The target, a DUF4412 domain-containing protein from Bacteroidales: MKTRYLITLLLLLAMGTGAAAQNAVPDTLLFVFKLHGQTRKYQMCFTQRNDSVVLDWRILRNLRWQKGTYTMTPASLAGGNVLSSLMPEDGRRVVLPGNETAYLISDKAYRELKETRRLAYNCTEYELLDADEQACGYALLHVRDQKEGAEVWILDNPDWPLVWRMRNNPLEINWEVQLLK

The starting design, a 93-residue minibinder: SNFSDFSEEEEESIFGDDATEEEDAEWDILQAQAHTKQKMKELRFEKKKLEAAGKGSERIIEINKQLAKKAKILEKLEIALAEVREEIRKLRQ

The two are predicted to dock like this:
Amino acid sequence: MKTRYLITLLLLLAMGTGAAAQNAVPDTLLFVFKLHGQTRKYQMCFTQRNDSVVLDWRILRNLRWQKGTYTMTPASLAGGNVLSSLMPEDGRRVVLPGNETAYLISDKAYRELKETRRLAYNCTEYELLDADEQACGYALLHVRDQKEGAEVWILDNPDWPLVWRMRNNPLEINWEVQLLK
Amino acid sequence: SNFSDFSEEEEESIFGDDATEEEDAEWDILQAQAHTKQKMKELRFEKKKLEAAGKGSERIIEINKQLAKKAKILEKLEIALAEVREEIRKLRQ
């Protein structure tokens, strides 16, 4: 293949994927948590702050907004291996430990998932399944724990590998992200 | 990146829930259980790695102490959960 055709093809791929990826996932999302017949809806807004990501959360309880923040550090975004079991408390600002992420899969874990079809997160080994679901124009990487059957769906977005859905969670709280349109 | 993109009517429609104080208490207890269970899982995982490497006997002793403390927390949370669930059951009769 001549070099100019390869460069043209790479530019078309980069333009298509890059533009769609940057514009497809809103900063503010609805997280719908379900447990034992109860539903809780958190509005969550992710903001890039230098090399960190700040998650602002809020929930309407008894006609009052409760709100707080979690900060994901550069270390956790690069190489974290635990989705934090967040315990939101009104008015609290928390910097997460360097191994913990909030709803995002770390860059290292995402790359390993894509390269090996395996994800190690929360001390759990997941295997990538074949799936054809999408969200926000991205494929959903569907992984399942072979021991306990927990299932996680992750946006196939290297810049924003957000957990879109959690089911069969052995910790018993499941969730799914929804758009606020 | 702020939360003010919605009118007051849209906020109530989208985000409103009618959970009672007892249902909110149940939710908070369940979240505390999930958090505690996750921390215990992390401690057990670390302990297994240390045992496999034949290292860290002082750390293993500390992990066992923390696991025992968290198990007691889980016992207290189970008691609180059962009490709140009984209150919810009574209110739904």

The site spanned the target's strands and neighboring loops. The binder's opening loop and first helix lay against target Gln43, Arg58 and Trp65. Its second helix paired Asp24 and Asp28 with target arginines, rested Trp27 against target Phe33, Lys34 and Leu35, and continued past target Ser85 to Cys123. All structures and effects on binding described here were computed, not measured.

Each trial made replacements in the best design so far, called the parent sequence, and only improvements were carried forward.

The first trial was F3W+E26Q+Q38M. Binder Phe3 lay across target Gln43 to Cys45 and Asp56 to Arg58, Glu26 hydrogen-bonded to target Gln38, and the binder's own Gln38 touched target Ser85. Swapped into the parent sequence, these replacements did not alter predicted binding. Trp3 added target Thr28, Gln26 kept the hydrogen bond, and Met38 moved to target Asn122 and Leu171. The bond at position 26 apparently needed no charge.

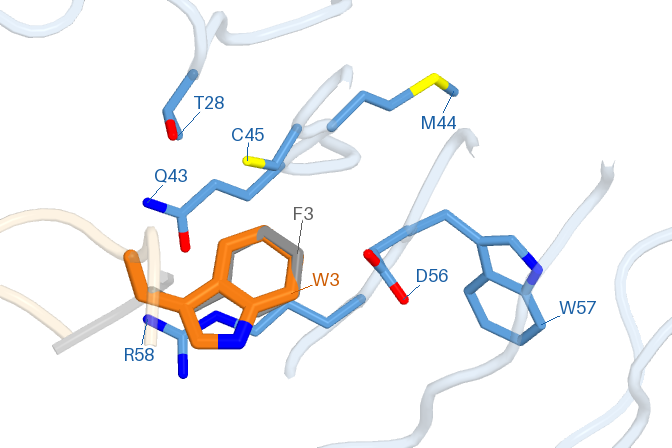
F3W beside target Thr28, Gln43 and Arg58, with the old side chain gray, the new one orange and target residues blue. Each close-up shows one of several predicted models, with close polar atoms joined by dashes; the discussion ignores those that don't recur across predictions.

F3W+F6L+D17N changed three loop residues: Phe3 on the strands, Phe6 against target Leu180, and Asp17, which grazed target Thr39, Arg40 and Leu60. The computed verdict was an equivalent binder. Trp3 only skimmed the strands and Leu6 had no lasting contact, while Asn17 hydrogen-bonded to the backbone of target Leu60, perhaps offsetting the lost packing.

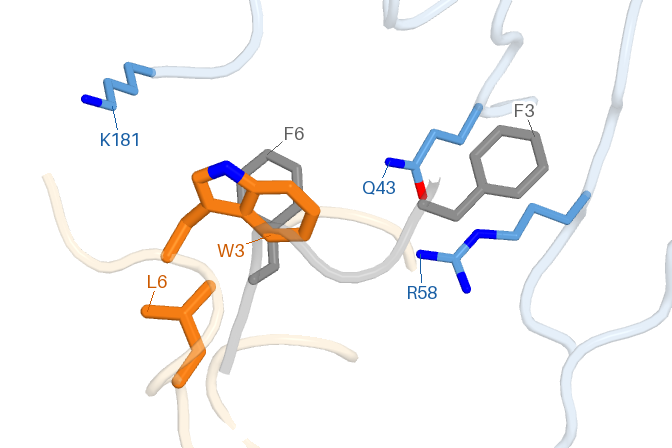
F3W and F6L near target Gln43, Arg58 and Lys181, with the old binder overlaid on the new pose.

S1P replaced the binder's first residue, which had no stable partner. Set against the parent sequence, the variant was indistinguishable in predicted binding. Pro1 reached target Cys45 and Asp56, but packing at a presumably mobile chain end may be worth little.

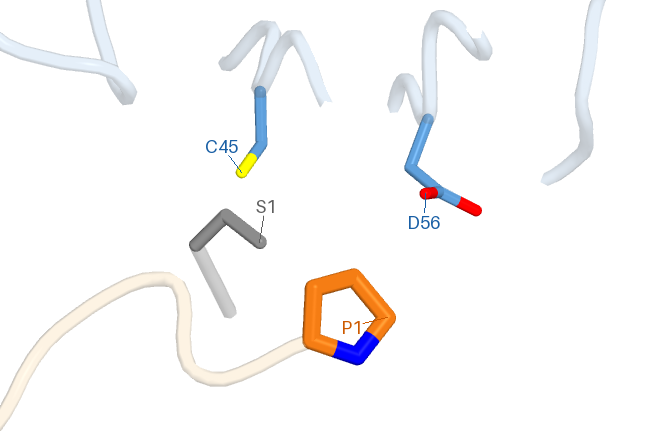
S1P near target Cys45 and Asp56, with the old binder overlaid on the new pose.

F3Y added a hydroxyl to the ring lying over target Gln43 and Arg58. It made the modelled interaction neither stronger nor weaker. Tyr3 settled against target Thr28 and Leu180 instead, suggesting that this loop had alternative resting places of similar value.

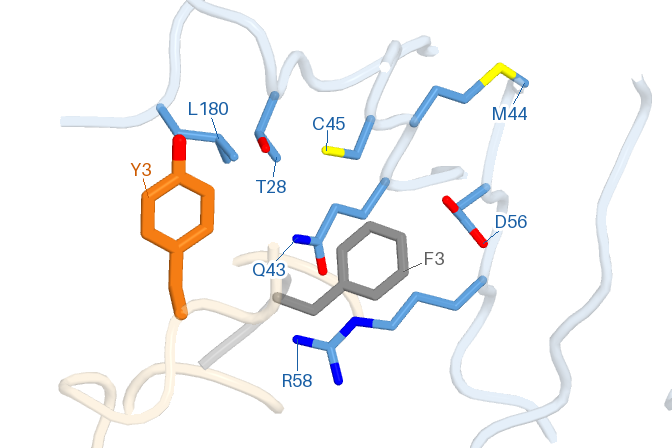
F3Y among target Thr28, Gln43, Arg58 and Leu180.

R85Q removed a charge from the third helix, where Arg85 brushed target His36. The variant was expected to bind as tightly as the parent sequence. Gln85 made the same glancing contact, so the positive charge probably contributed little.

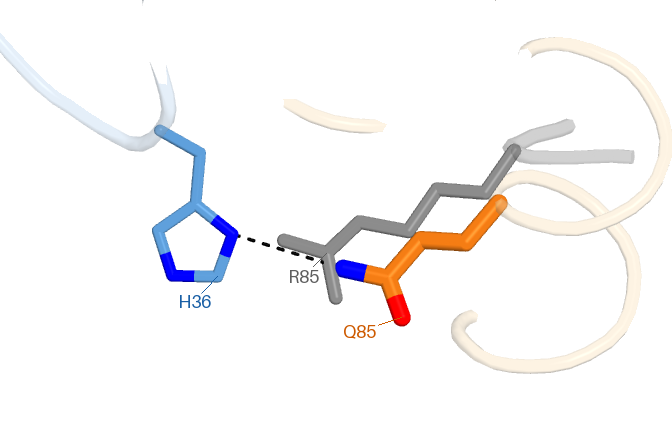
R85Q beside target His36.

F6Y altered the loop ring that leaned on target Leu180. Placed in the parent sequence, it left predicted binding unchanged. Tyr6 only grazed target Leu180 and Lys181, a further hint that close packing here was dispensable.

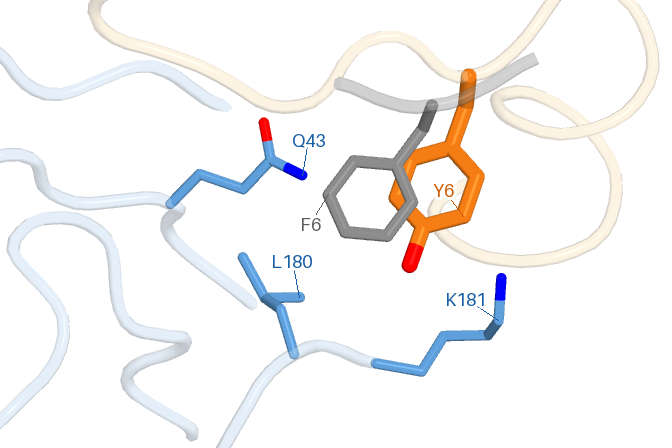
F6Y near target Gln43, Leu180 and Lys181.

D17S shortened and neutralized the loop aspartate at the fringe of target Thr39, Arg40 and Leu60. The prediction was an improved binder, and D17S entered the parent sequence. Ser17 held no persistent contact with the target, so the contacts did not explain the gain.

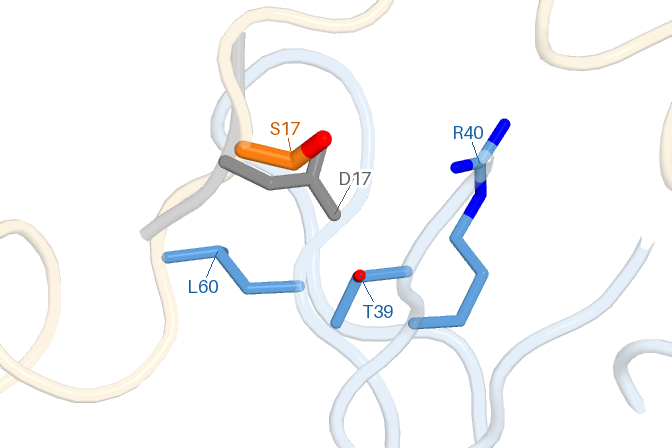
D17S near target Thr39, Arg40 and Leu60.

E23P+F45V changed two distant points on the second helix. Glu23 made backbone hydrogen bonds with target Gln38 and Arg40, and Phe45 covered target Cys123. Compared with the parent sequence, predicted binding was far inferior. Val45 still touched Cys123, but Pro23 lost those bonds, and binder Ile14 lost its backbone bond to target Lys41. Proline lacks an amide hydrogen and constrains the backbone, making it the likelier cause, although neither replacement was tested alone.

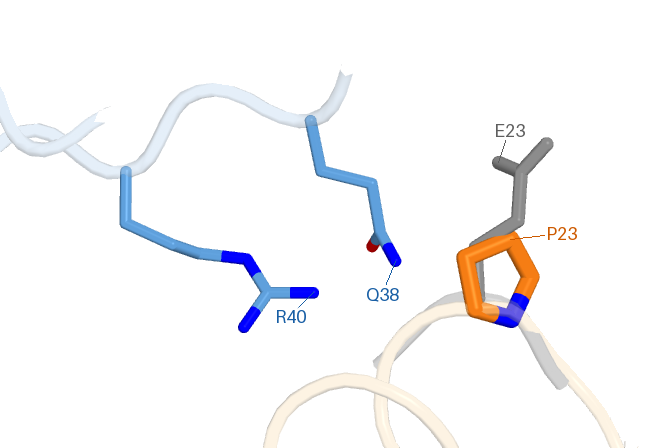
E23P beside target Gln38 and Arg40.

L30Y+Q31V+Q38M altered the middle of that helix. Binder Leu30 rested on target Leu35 and His36, Gln31 lay loosely near target Met87 and Ile173, and Gln38 touched target Ser85 and Leu171. The computed interaction became neither stronger nor weaker. Tyr30 kept the same partners, Val31 met target Met87, and Met38 added target Asn122. Losses elsewhere, including binder His35's packing against target Ser85, may have cancelled these gains.

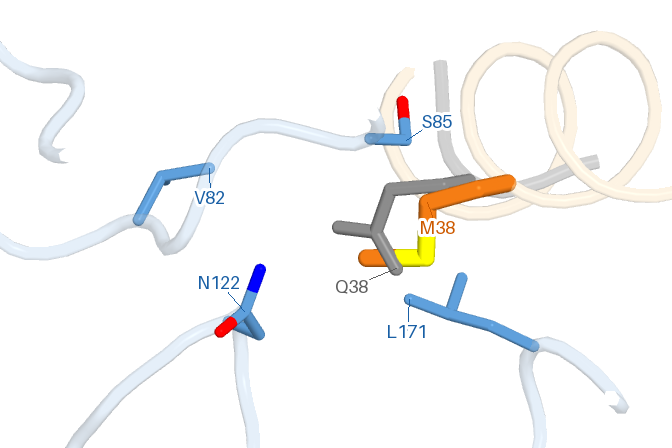
Q38M among target Val82, Ser85, Asn122 and Leu171.

F15V+Q31V+H35V introduced three valines. Besides the loosely held Gln31, it replaced Phe15, which nestled among target Leu30, Gln43, Leu60, Trp65 and Leu180, and His35, which hydrogen-bonded to target Ser85. This binder was predicted to bind less tightly. Val15 fell short of target Leu60 and Leu180, Val31 touched target Ile173, and Val35 met target Ser85 and Met87 without hydrogen bonds. Binder Phe3 also lost part of its strand contact. Removing either the large ring at 15 or the polar one at 35 could explain the decline.

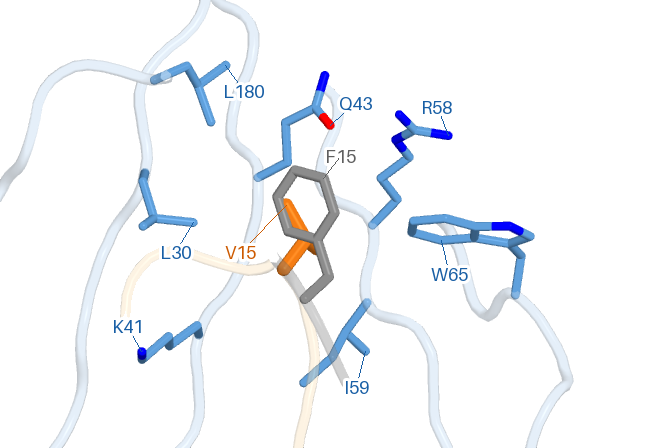
F15V among target Leu30, Gln43, Trp65 and Leu180.

L30E+Q31T+R85E replaced binder Leu30 on target Leu35 and His36, its lightly engaged neighbor Gln31, and Arg85, which in this parent sequence hydrogen-bonded to target His36. Together, the replacements impaired modelled binding. Glu30 kept Leu35 and hydrogen-bonded to His36, Thr31 touched target Ile173, and Glu85 disengaged. The binder shifted, losing hydrogen bonds to target Trp65 and Arg40. A charge beside the nonpolar Leu35 may have been unfavorable, though its effect was not isolated.

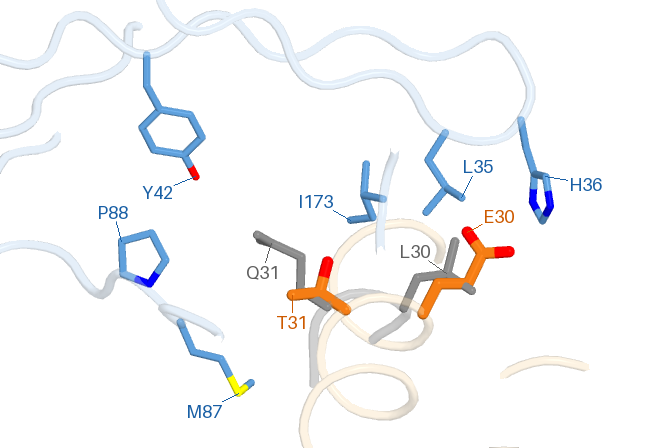
Q31T and L30E near target Leu35, His36, Met87 and Ile173.

F3W was then tried alone, enlarging the ring that spanned the target strands around Cys45 and Arg58. The predicted verdict was an equivalent binder. Trp3 retained that packing and added backbone hydrogen bonds with target Gln43 and Arg58. Either ring seemed adequate, and extra contacts did not automatically make a better design.

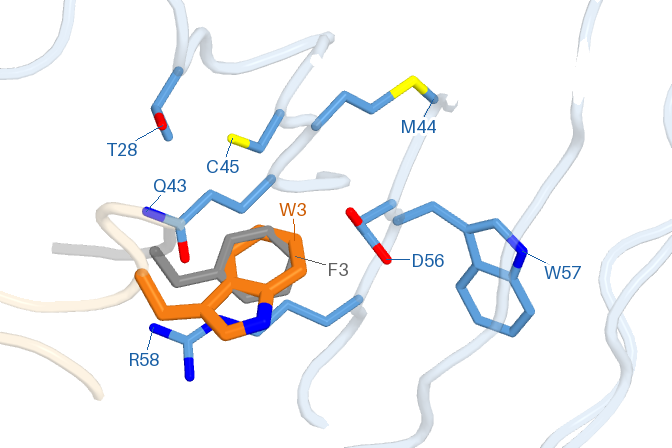
F3W against target Gln43, Cys45, Asp56 and Arg58.

D24G+D28A+L30K replaced the aspartates that formed salt bridges with target Arg40 and Arg61, respectively, and the leucine on target Leu35 and His36. Against the parent sequence, computed binding was inferior. Both bridges vanished, Lys30 kept only Leu35, and the binder changed position. Losing acids opposite a basic patch was a plausible cause, but glycine could also have loosened the helix, and position 30 again carried a charge.

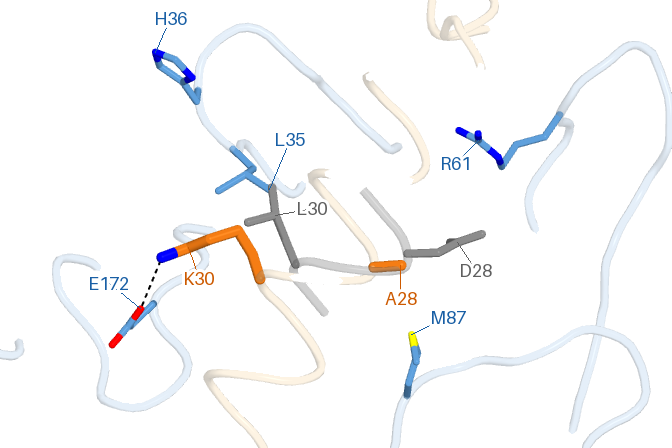
L30K and D28A near target Leu35, His36 and Arg61.

K41Y replaced a second-helix lysine that lay along target Cys123 and hydrogen-bonded to target Thr124. The predicted interaction was no stronger or weaker for it. Tyr41 made only faint contact there, while binder Asn2 gained packing against target Cys45. The lysine's contribution was presumably small or compensated.

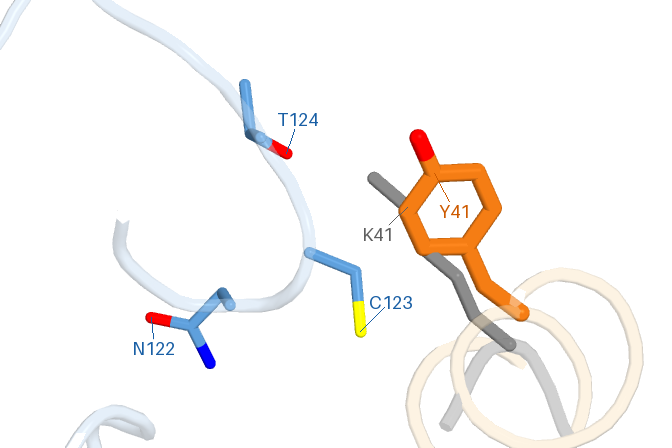
K41Y beside target Asn122, Cys123 and Thr124.

N2K+F3W+L30W combined loop and helix replacements. Binder Asn2 scarcely reached target Thr28, Phe3 covered the strands, and Leu30 sat on target Leu35 and His36. The variant was expected to bind more tightly, and it became the parent sequence. Lys2 formed a salt bridge with target Asp56, touched target Cys45 and made a backbone hydrogen bond with target Thr28. Trp3 kept the strand packing, and Trp30 extended to target Gln38. Since F3W alone had been neutral, the gain probably involved the new charge pair, the broader ring at 30, or both.

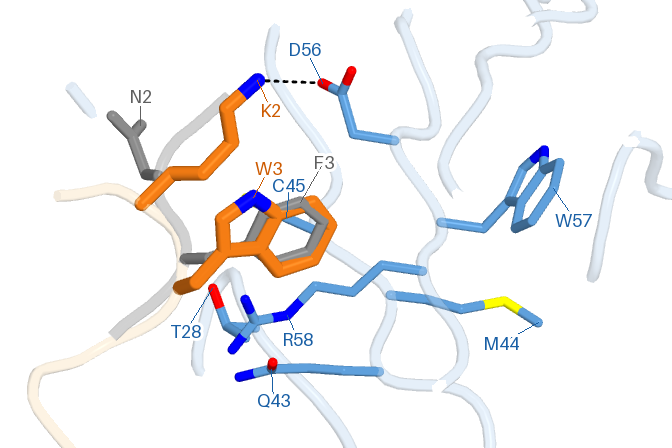
F3W and N2K among target Thr28, Cys45, Asp56 and Arg58.

Q31V+E42L made two second-helix positions nonpolar. Gln31 hovered near target Met87, Pro88 and Ile173, while Glu42 touched target Val82 and Cys123, close to the like charge of target Glu100. Swapped into the parent sequence, the pair boosted predicted binding and was kept. Val31 packed against Met87 and Leu42 against Val82. Binder Gln38 gained hydrogen bonds to the backbone of target Leu83 and Ser85, though binder His35 lost some contact with that serine. Q31V had appeared in earlier combinations without a gain, so relief of charge repulsion at 42 was a plausible but unisolated explanation.

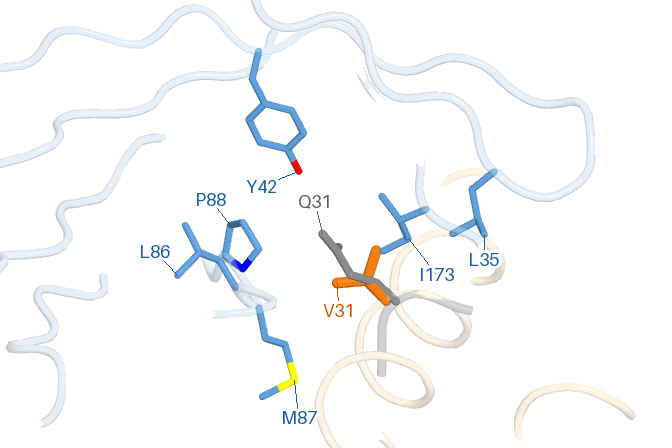
Q31V among target Tyr42, Met87, Pro88 and Ile173.

The best design carried N2K+F3W+D17S+L30W+Q31V+E42L and was predicted to bind far better than the starting design, with a confidently modelled interface.

Its sequence: SKWSDFSEEEEESIFGSDATEEEDAEWDIWVAQAHTKQKMKLLRFEKKKLEAAGKGSERIIEINKQLAKKAKILEKLEIALAEVREEIRKLRQ

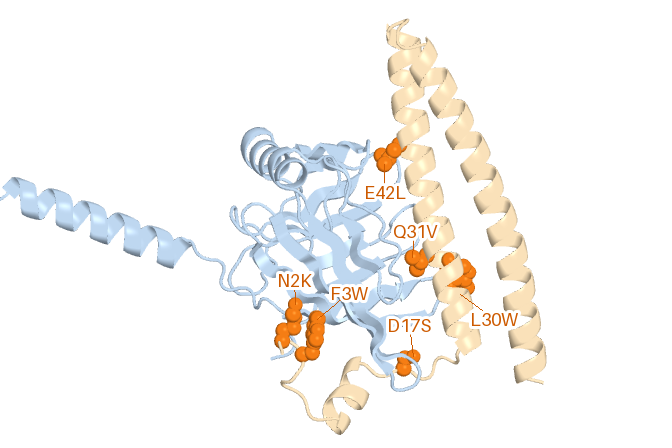
The whole final complex, with the target pale blue, the binder pale orange and side chains that differ from the start as orange spheres.

Overall, the predictions favored a binder that laid aromatic rings on the target's strands and their edges: Phe or Trp at 3, Phe15 by target Trp65, and Trp27 (never varied) and Trp30 around target Leu35. They favored complementary charges alongside these rings, with binder Lys2 facing target Asp56, the unvaried Glu11 facing target Arg58, and Asp24 and Asp28 facing the target's Arg40 and Arg61 patch. Along the target's loops, the preferred design placed nonpolar residues at 31 and 42 against target Met87 and Val82, and kept hydrogen-bonding side chains at 35 and 38 near target Ser85. Serine was preferred to aspartate at 17, while binder positions 1, 6, 41 and 85 each tolerated a single replacement. The changes to avoid, all inferred from combined replacements, were proline at 23 with a smaller residue at 45, valines at 15 and 35, a charge at 30, and loss of the acids at 24 and 28.